The starting design is an 82-residue minibinder that lays its strands and loops against the strands and loops of its target, the bacterial large ribosomal subunit protein bL21. All structures and binding effects here are computed, and none was measured in an experiment.

Target sequence: MYAVIKSGGKQYRVSEGDFLKVEKLVGDKGDTVTFDEILMVSKEGAVKIGTPLVEGAKVIGEIMDQDRGPKVFIFKMKRRKGYRKKTGHRQDLTGLKIKEIVV

Starting binder: GIPVEVILNREGEDEYTVGLQAGNEAMLITADSVFREKAKMSKSLLRAMIRALDREIAKAKSKKVRRAYRKAKRAVEKALAQ

The predicted pose of the binder on its target:
């Protein structure tokens, strides 16, 4: 069984027990995160594509790793746009453990 | 031929996802990725998906929608070449 979730403008294939890095989420290590934007679910050989989302589906994850570096970018000078946003990509990720896929 | 449902979802201003479904066989083509069932799809199914996409491309009014369908078609063609 797996699901495709949408988070932070990206899409991820996930199964229960997976660890993955996603676009940064709000929260601290140990926090539970619920994803309700589910684009596709595959269970027991049956597949459902959302229109646009799979109704009644959600994915429960736990934050395992949270990089605090991005907070430093926030207090940079007002006119310094576009400078560090892209260069912080890997530091702007949240480590996530998938606990449960509810369908 | 094999009936293929084409599902177009708008994810944002200029962002679409394309779903292709025939029974329990499916592909989902997003802005960043291609998702499909583990099992290899038959060449006849993949060709049916391409034909369904060609029909949708011919009907589409939006350049952005046509671009999304063409991207999906390229993904299916890549799978067919395997």
């Amino acid at each position: 069984m797996y699901a495709v979730i949408k988070s932070g403008g990206k899409q991820y294939r996930v199964s229960e027990g997976d660890f993955l890095k996603v676009e940064k989420l709000v929260g601290d290590k140990g926090d539970t995160v619920t994803f309700d934007e589910i684009l596709m679910v595959s269970k027991e050989g049956a597949v459902k594509i959302g229109t646009p989302l799979v109704e009644g589906a959600k994915v429960i994850g736990e934050i395992m790793d949270q990089d605090r570096g991005p907070k430093v970018f926030i207090f940079k000078m007002k006119r310094r746009k576009g400078y560090r946003k892209k260069t912080g990509h890997r530091q702007d990720l949240t480590g996530l453990k998938i606990k449960e896929i509810v369908v | 031929g094999i009936p293929v449902e084409v599902i177009l979802n708008r994810e944002g201003e200029d962002e679409y996802t394309v779903g292709l479904q025939a029974g329990n066989e499916a592909m989902l083509i997003t802005a960043d990725s291609v998702f499909r069932e583990k099992a290899k799809m038959s060449k006849s199914l993949l060709r049916a998906m391409i034909r369904a996409l060609d029909r949708e491309i011919a009907k589409a009014k939006s350049k952005k929608v046509r671009r999304a369908y063409r991207k999906a078609k390229r993904a299916v063609e890549k799978a067919l070449a395997q």

The binder's Ile7, Ala26 and Leu28 cover a nonpolar patch formed by the target's Val4, Leu39, Met40, Val47 and Ile49. Binder Phe35 rests on target Val4, Gln11 and Arg13, while the backbone of binder Arg36 hydrogen bonds to target Tyr2 and Arg13. A salt bridge joins binder Glu11 to target Lys6.

Every change is made to the binder. Each trial builds on the best design so far, called the reference, and is compared with it.

## Positions 19 and 32

What happens with Gly19 to Asp and Asp32 to His? The variant is predicted to bind far more weakly, and cannot be placed reliably on the target. Originally, strand residue Gly19 only grazes target Ile49, and loop residue Asp32 grazes target Gln11. A charge beside isoleucine may be costly, but either change could be responsible.

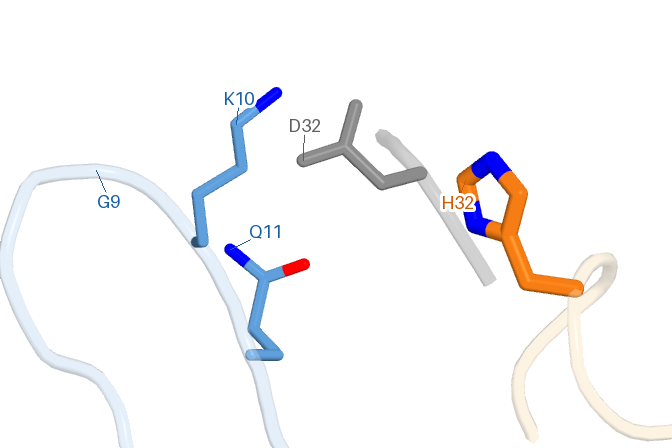
Asp32 to His is overlaid on the reference pose near target Gly9, Lys10 and Gln11, with the old side chain gray, the new one orange and target residues blue. Here and below, any dashes link polar atoms that lie close in one sampled model; a bond that most other predictions lack is treated as absent in the text.

## Positions 19 and 24

How does Gly19 to Glu fare with Asn24 to His? Predicted binding is much weaker, with no dependable pose. In the reference, binder Asn24 sits in a loop against target Gly45. A histidine ring may fit poorly there, and position 19 again brings an acid near the target's nonpolar Ile49.

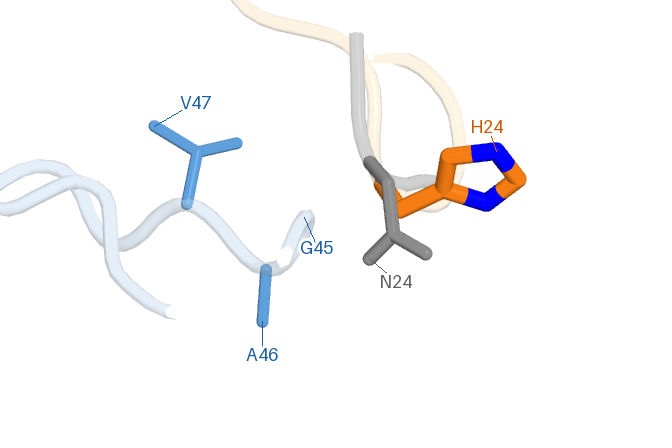
Asn24 to His is overlaid on the reference pose beside target Gly45, Ala46 and Val47.

## Positions 20 and 36

What about Leu20 to Gln with Arg36 to Ile? This design is predicted to bind far more weakly, and its placement is uncertain. Both are strand positions: Leu20 only brushes target Ile49, and Arg36 bonds through its backbone, which isoleucine could also do. The contacts leave this loss unexplained.

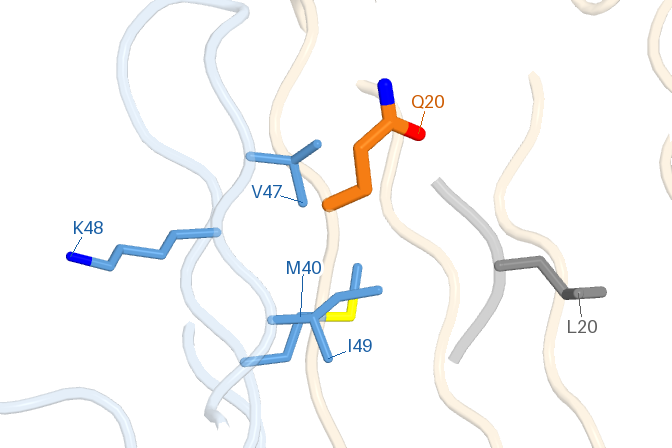
Leu20 to Gln is shown on the reference pose near target Met40, Val47 and Ile49.

## Positions 25 and 37

What comes of shortening two acids, Glu25 to Asp and Glu37 to Asp? The pair is predicted to bind more tightly and becomes the reference. In its loop, binder Asp37 keeps the hydrogen bond to target Ser42 and now also rests against and bonds to target Tyr2. Strand position 25 goes from no lasting contact to grazing target Val47. The tyrosine contact is a plausible cause, though neither change is tested alone.

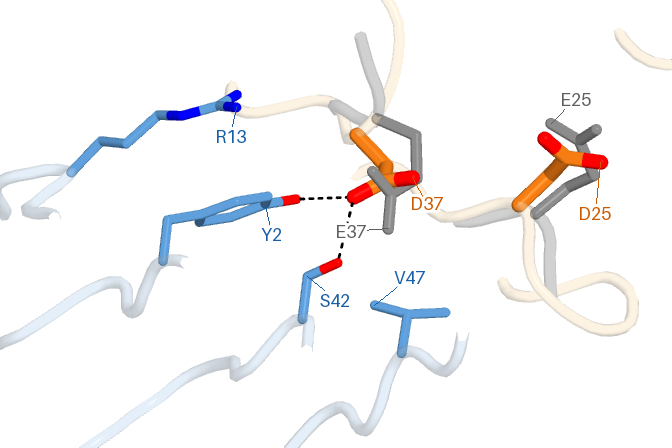
Glu37 to Asp and Glu25 to Asp appear with target Tyr2, Arg13, Ser42 and Val47.

## Positions 11 and 35

How do Glu11 to Asn and Phe35 to Ser affect the design? It is predicted to bind much more weakly, without a trustworthy pose. These strand changes remove both the charge that pairs with target Lys6 and the ring that covers target Val4, Gln11 and Arg13. Serine is probably too small and polar to replace that ring.

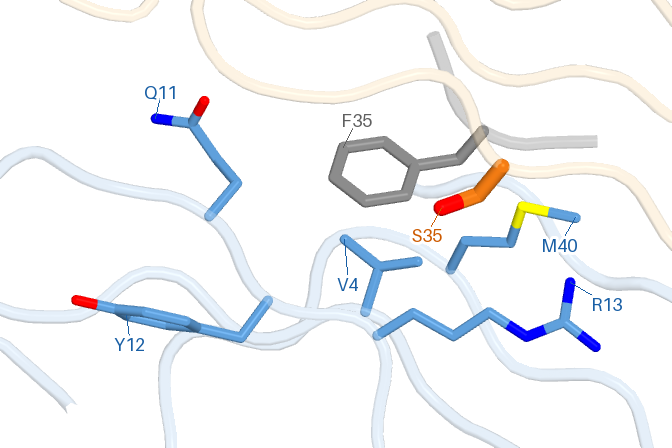
Phe35 to Ser is shown among target Val4, Gln11, Tyr12 and Arg13.

## Positions 27 and 35

What follows from Met27 to Ser and Phe35 to Tyr? Far weaker binding is predicted, and no clear docking emerges. Binder Met27 makes only glancing contact with target Ile49, although it may support its own strand. Tyrosine keeps the ring at 35 but adds a hydroxyl, which may be unwelcome near target Val4.

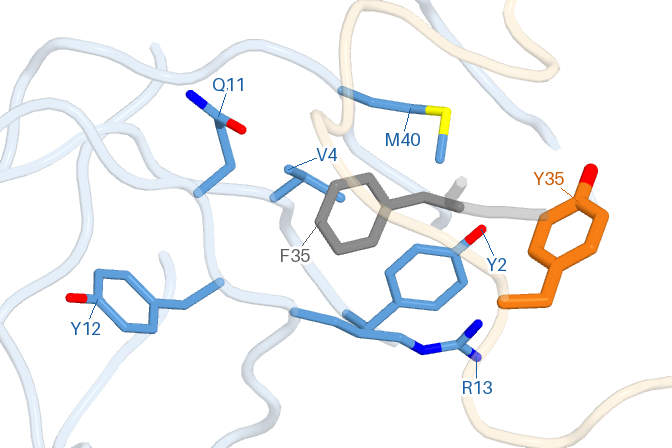
Phe35 to Tyr is overlaid on the reference pose near target Val4, Gln11, Arg13 and Met40.

## Positions 11 and 33

Where do Glu11 to Asp and Ser33 to Asn lead? The variant is predicted to bind more tightly, so both changes carry forward. Binder Asp11 retains the salt bridge to target Lys6 and also nestles against it. Loop residue Ser33 had no stable contact, whereas Asn33 hydrogen bonds to the backbone and side chain of target Gln11. Binder Asn9 also meets target Thr51. Any of these gains could contribute.

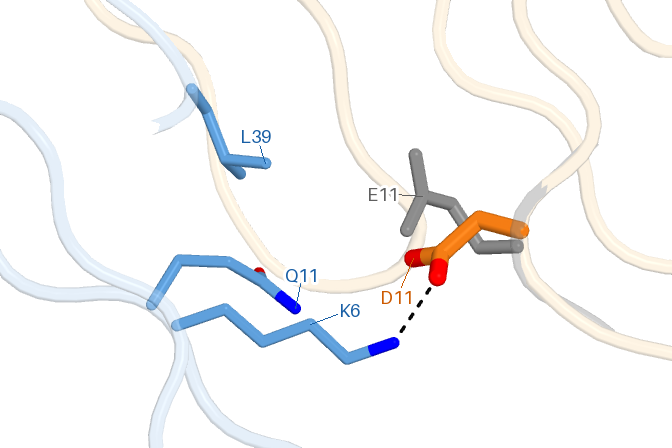
Glu11 to Asp is shown beside target Lys6, Gln11 and Leu39.

## Positions 11 and 32

What if Asp11 to Met accompanies Asp32 to Asn? Tighter binding is predicted, making this the new reference. Binder Met11 lies against target Pro52, while binder Glu15 takes over the salt bridge to target Lys6. Loop position 32, previously just skimming the target, gains a backbone hydrogen bond to target Gln11, though binder Asn33 loses a bond to that residue. Binder Phe35 also reaches target Tyr12. The advantage may lie in adding nonpolar contact while keeping the lysine paired.

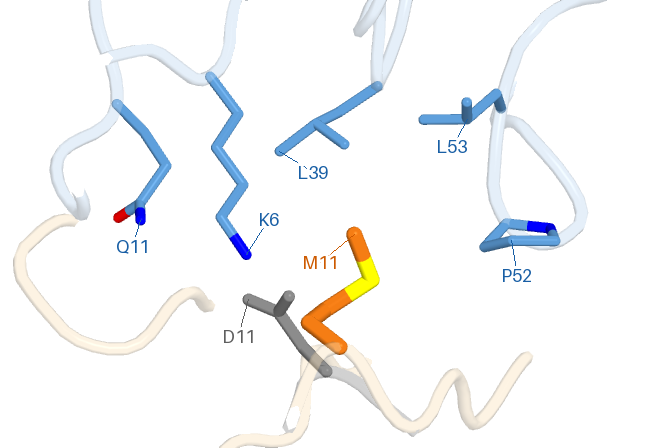
Asp11 to Met is shown with target Lys6, Leu39, Pro52 and Leu53.

## Positions 21 and 28

How does the design respond to Gln21 to Met and Leu28 to Ala? It is predicted to bind far more weakly and has no reliable pose. Methionine cannot reproduce the side-chain hydrogen bond from binder Gln21 to the backbone of target Val47. Alanine likely falls short of target Leu39 and Met40, which binder Leu28 covers. Either strand change could account for the drop.

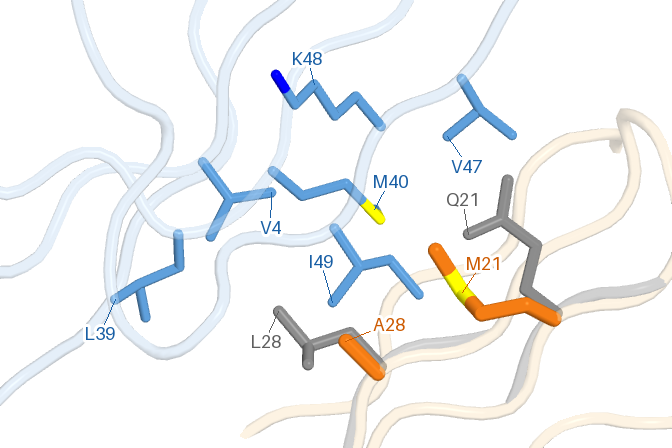
Leu28 to Ala and Gln21 to Met are overlaid on the reference pose near target Leu39, Met40 and Val47.

## Positions 20 and 26

What do Leu20 to Phe and Ala26 to Val do? Predicted binding weakens sharply. Yet position 20 still grazes target Ile49, and strand position 26 still sits on target Val47 and Ile49, so the contacts offer no clear explanation. One possibility is that branched valine crowds a space suited to alanine.

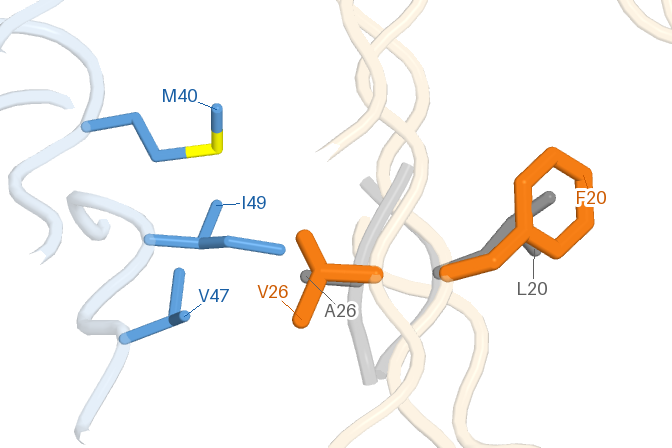
Ala26 to Val and Leu20 to Phe appear beside target Met40, Val47 and Ile49.

## Positions 11 and 37

What is the effect of Met11 to Phe with Asp37 to Glu? The variant is predicted to bind about as tightly, and the reference stays. Binder Phe11 extends beyond target Pro52 to Lys6, Leu39 and Leu53, while binder Glu37 keeps the bonds to target Tyr2 and Ser42. Binder Ala26, however, loses touch with target Ile49. Gains and losses may be cancelling out.

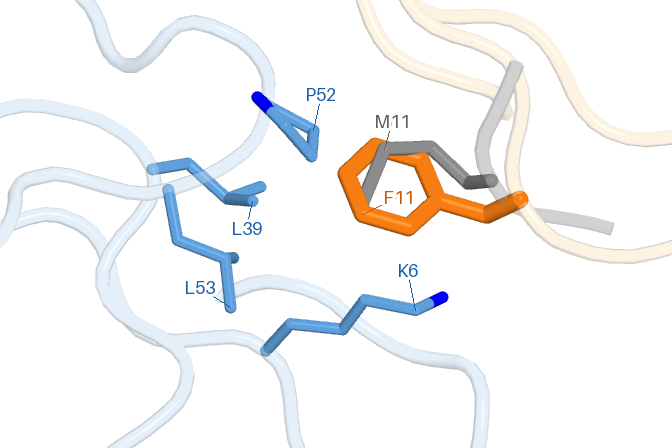
Met11 to Phe is shown among target Lys6, Leu39, Pro52 and Leu53.

## Positions 11 and 26

How about Met11 to Asp and Ala26 to Ile? This pair is predicted to bind much more weakly, with no convincing placement. It removes the methionine resting on target Pro52 and puts more bulk against target Val47 and Ile49. Since an earlier reference carried Asp11, crowding at 26 is a reasonable suspicion.

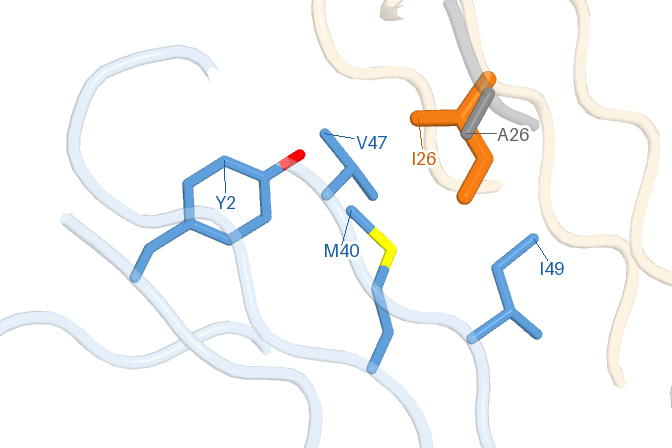
Ala26 to Ile is shown near target Tyr2, Met40, Val47 and Ile49.

## Positions 11 and 15

What results from Met11 to Glu and Glu15 to Asp? The design is predicted to bind more weakly. Binder Glu11 takes back the salt bridge to target Lys6 and adds a backbone hydrogen bond, while the shorter Asp15 on the next strand holds no lasting contact. Position 11 leaves target Pro52, binder Asn9 leaves target Thr51, and binder Asn32 loses its bond to target Gln11. Pairing the lysine apparently does not offset these losses.

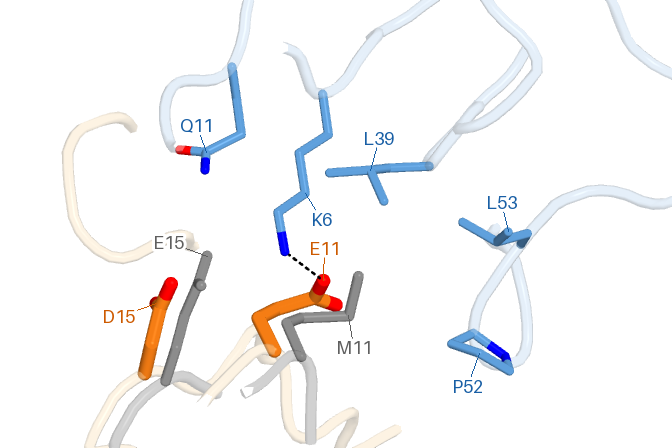
Met11 to Glu and Glu15 to Asp appear with target Lys6, Gln11 and Pro52.

## Positions 26 and 36

How do Ala26 to Leu and Arg36 to Asn perform? Much weaker binding is predicted. Binder Leu26 touches target Met40 as well as Val47 and Ile49, and binder Asn36 preserves the backbone bond to target Arg13. These contacts do not explain the decline, though leucine may be another awkward fit at 26.

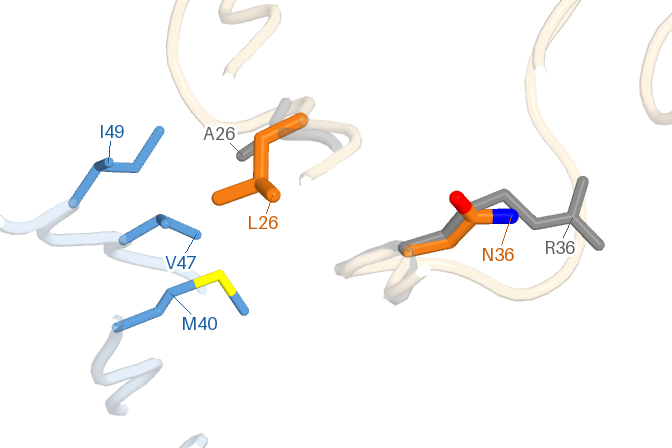
Ala26 to Leu and Arg36 to Asn are shown with target Met40, Val47 and Ile49.

## Positions 11 and 36

What happens when Met11 to Asp joins Arg36 to Pro? The variant is predicted to bind far more weakly. Proline lacks a backbone amide hydrogen and tends to disturb strands, which may explain why position 36 loses its bond to target Arg13. Binder Asp11 trades contact with target Pro52 for a salt bridge to target Lys6, and binder Glu15 and Asn32 lose their links to the target.

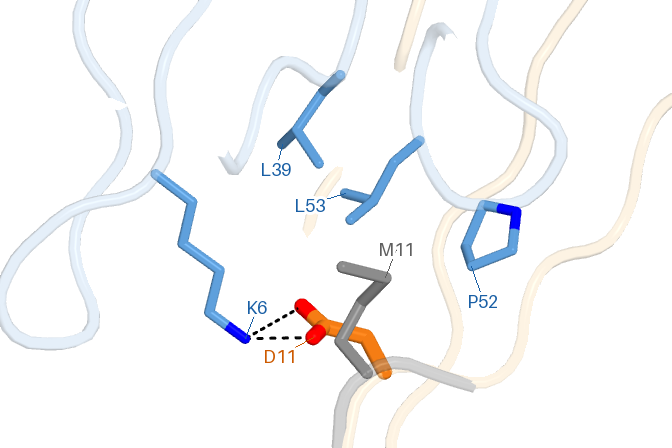
Met11 to Asp is shown beside target Lys6, Leu39, Pro52 and Leu53.

## Positions 35 and 59

What does Phe35 to Tyr do alongside Lys59 to Glu? Predicted binding is far weaker. Binder Tyr35 gains a hydrogen bond to the backbone of target Gln11 but leaves target Tyr12. Binder Asn32 and Asp37 each lose a bond, though binder Arg36 gains one. Helix position 59 has no steady contact in either form, so the hydroxyl is the likelier cause, although an effect on the helix remains possible.

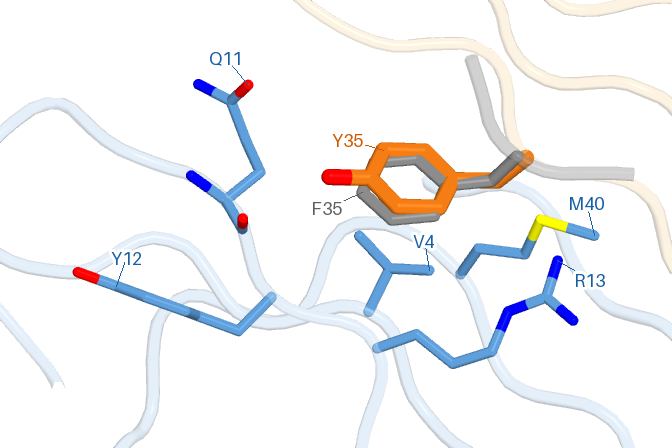
Phe35 to Tyr is shown among target Val4, Gln11, Tyr12 and Arg13.

## Positions 35 and 37

How does Phe35 to Ile work with Asp37 to Phe? The design is predicted to bind much more weakly. Of the old ring's partners, binder Ile35 reaches only target Val4. Binder Phe37 leans on target Tyr2 and Ser42 but cannot make aspartate's hydrogen bonds. Both losses plausibly matter.

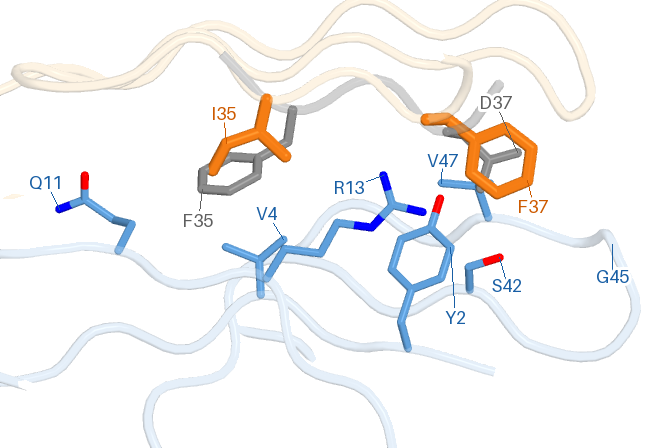
Asp37 to Phe and Phe35 to Ile appear with target Tyr2, Val4, Gln11, Arg13 and Ser42.

## The design and its target

The best design overall carries Glu11 to Met, Glu25 to Asp, Asp32 to Asn, Ser33 to Asn and Glu37 to Asp. It is predicted to bind far more tightly than the start, with a confidently modelled interface.

Final binder: GIPVEVILNRMGEDEYTVGLQAGNDAMLITANNVFRDKAKMSKSLLRAMIRALDREIAKAKSKKVRRAYRKAKRAVEKALAQ

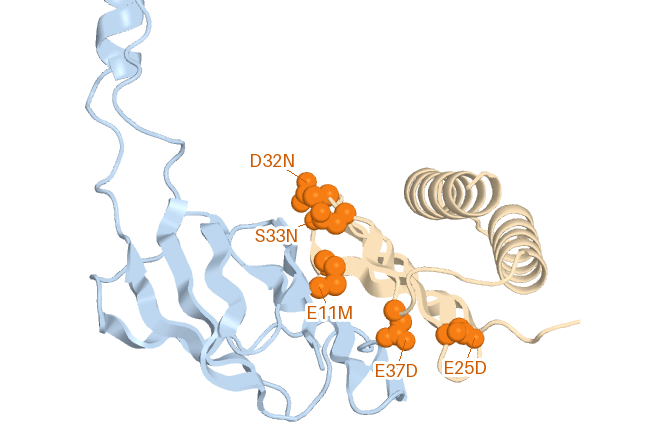
The final complex shows the target in pale blue and the binder in pale orange, with side chains that differ from the start as orange spheres.

Because the changes came in pairs, preferences at single positions are inferences. The predictions favor a nonpolar center: binder Phe35 across target Val4, Gln11, Tyr12 and Arg13, binder Leu28 on target Leu39 and Met40, and a small Ala26 against target Val47 and Ile49. At binder position 11, they favor methionine or possibly phenylalanine on target Pro52, with binder Glu15 long enough to reach target Lys6.

Around that center, they favor hydrogen bonds: binder Gln21 to the backbone of target Val47, an acid at binder position 37 to target Tyr2 and Ser42, and the backbones of binder Asn32 and Arg36 to target Gln11 and Arg13, respectively. They disfavor binders with an acid at 19, more bulk at 26, alanine at 28, proline at 36, or serine, isoleucine or even tyrosine in place of Phe35.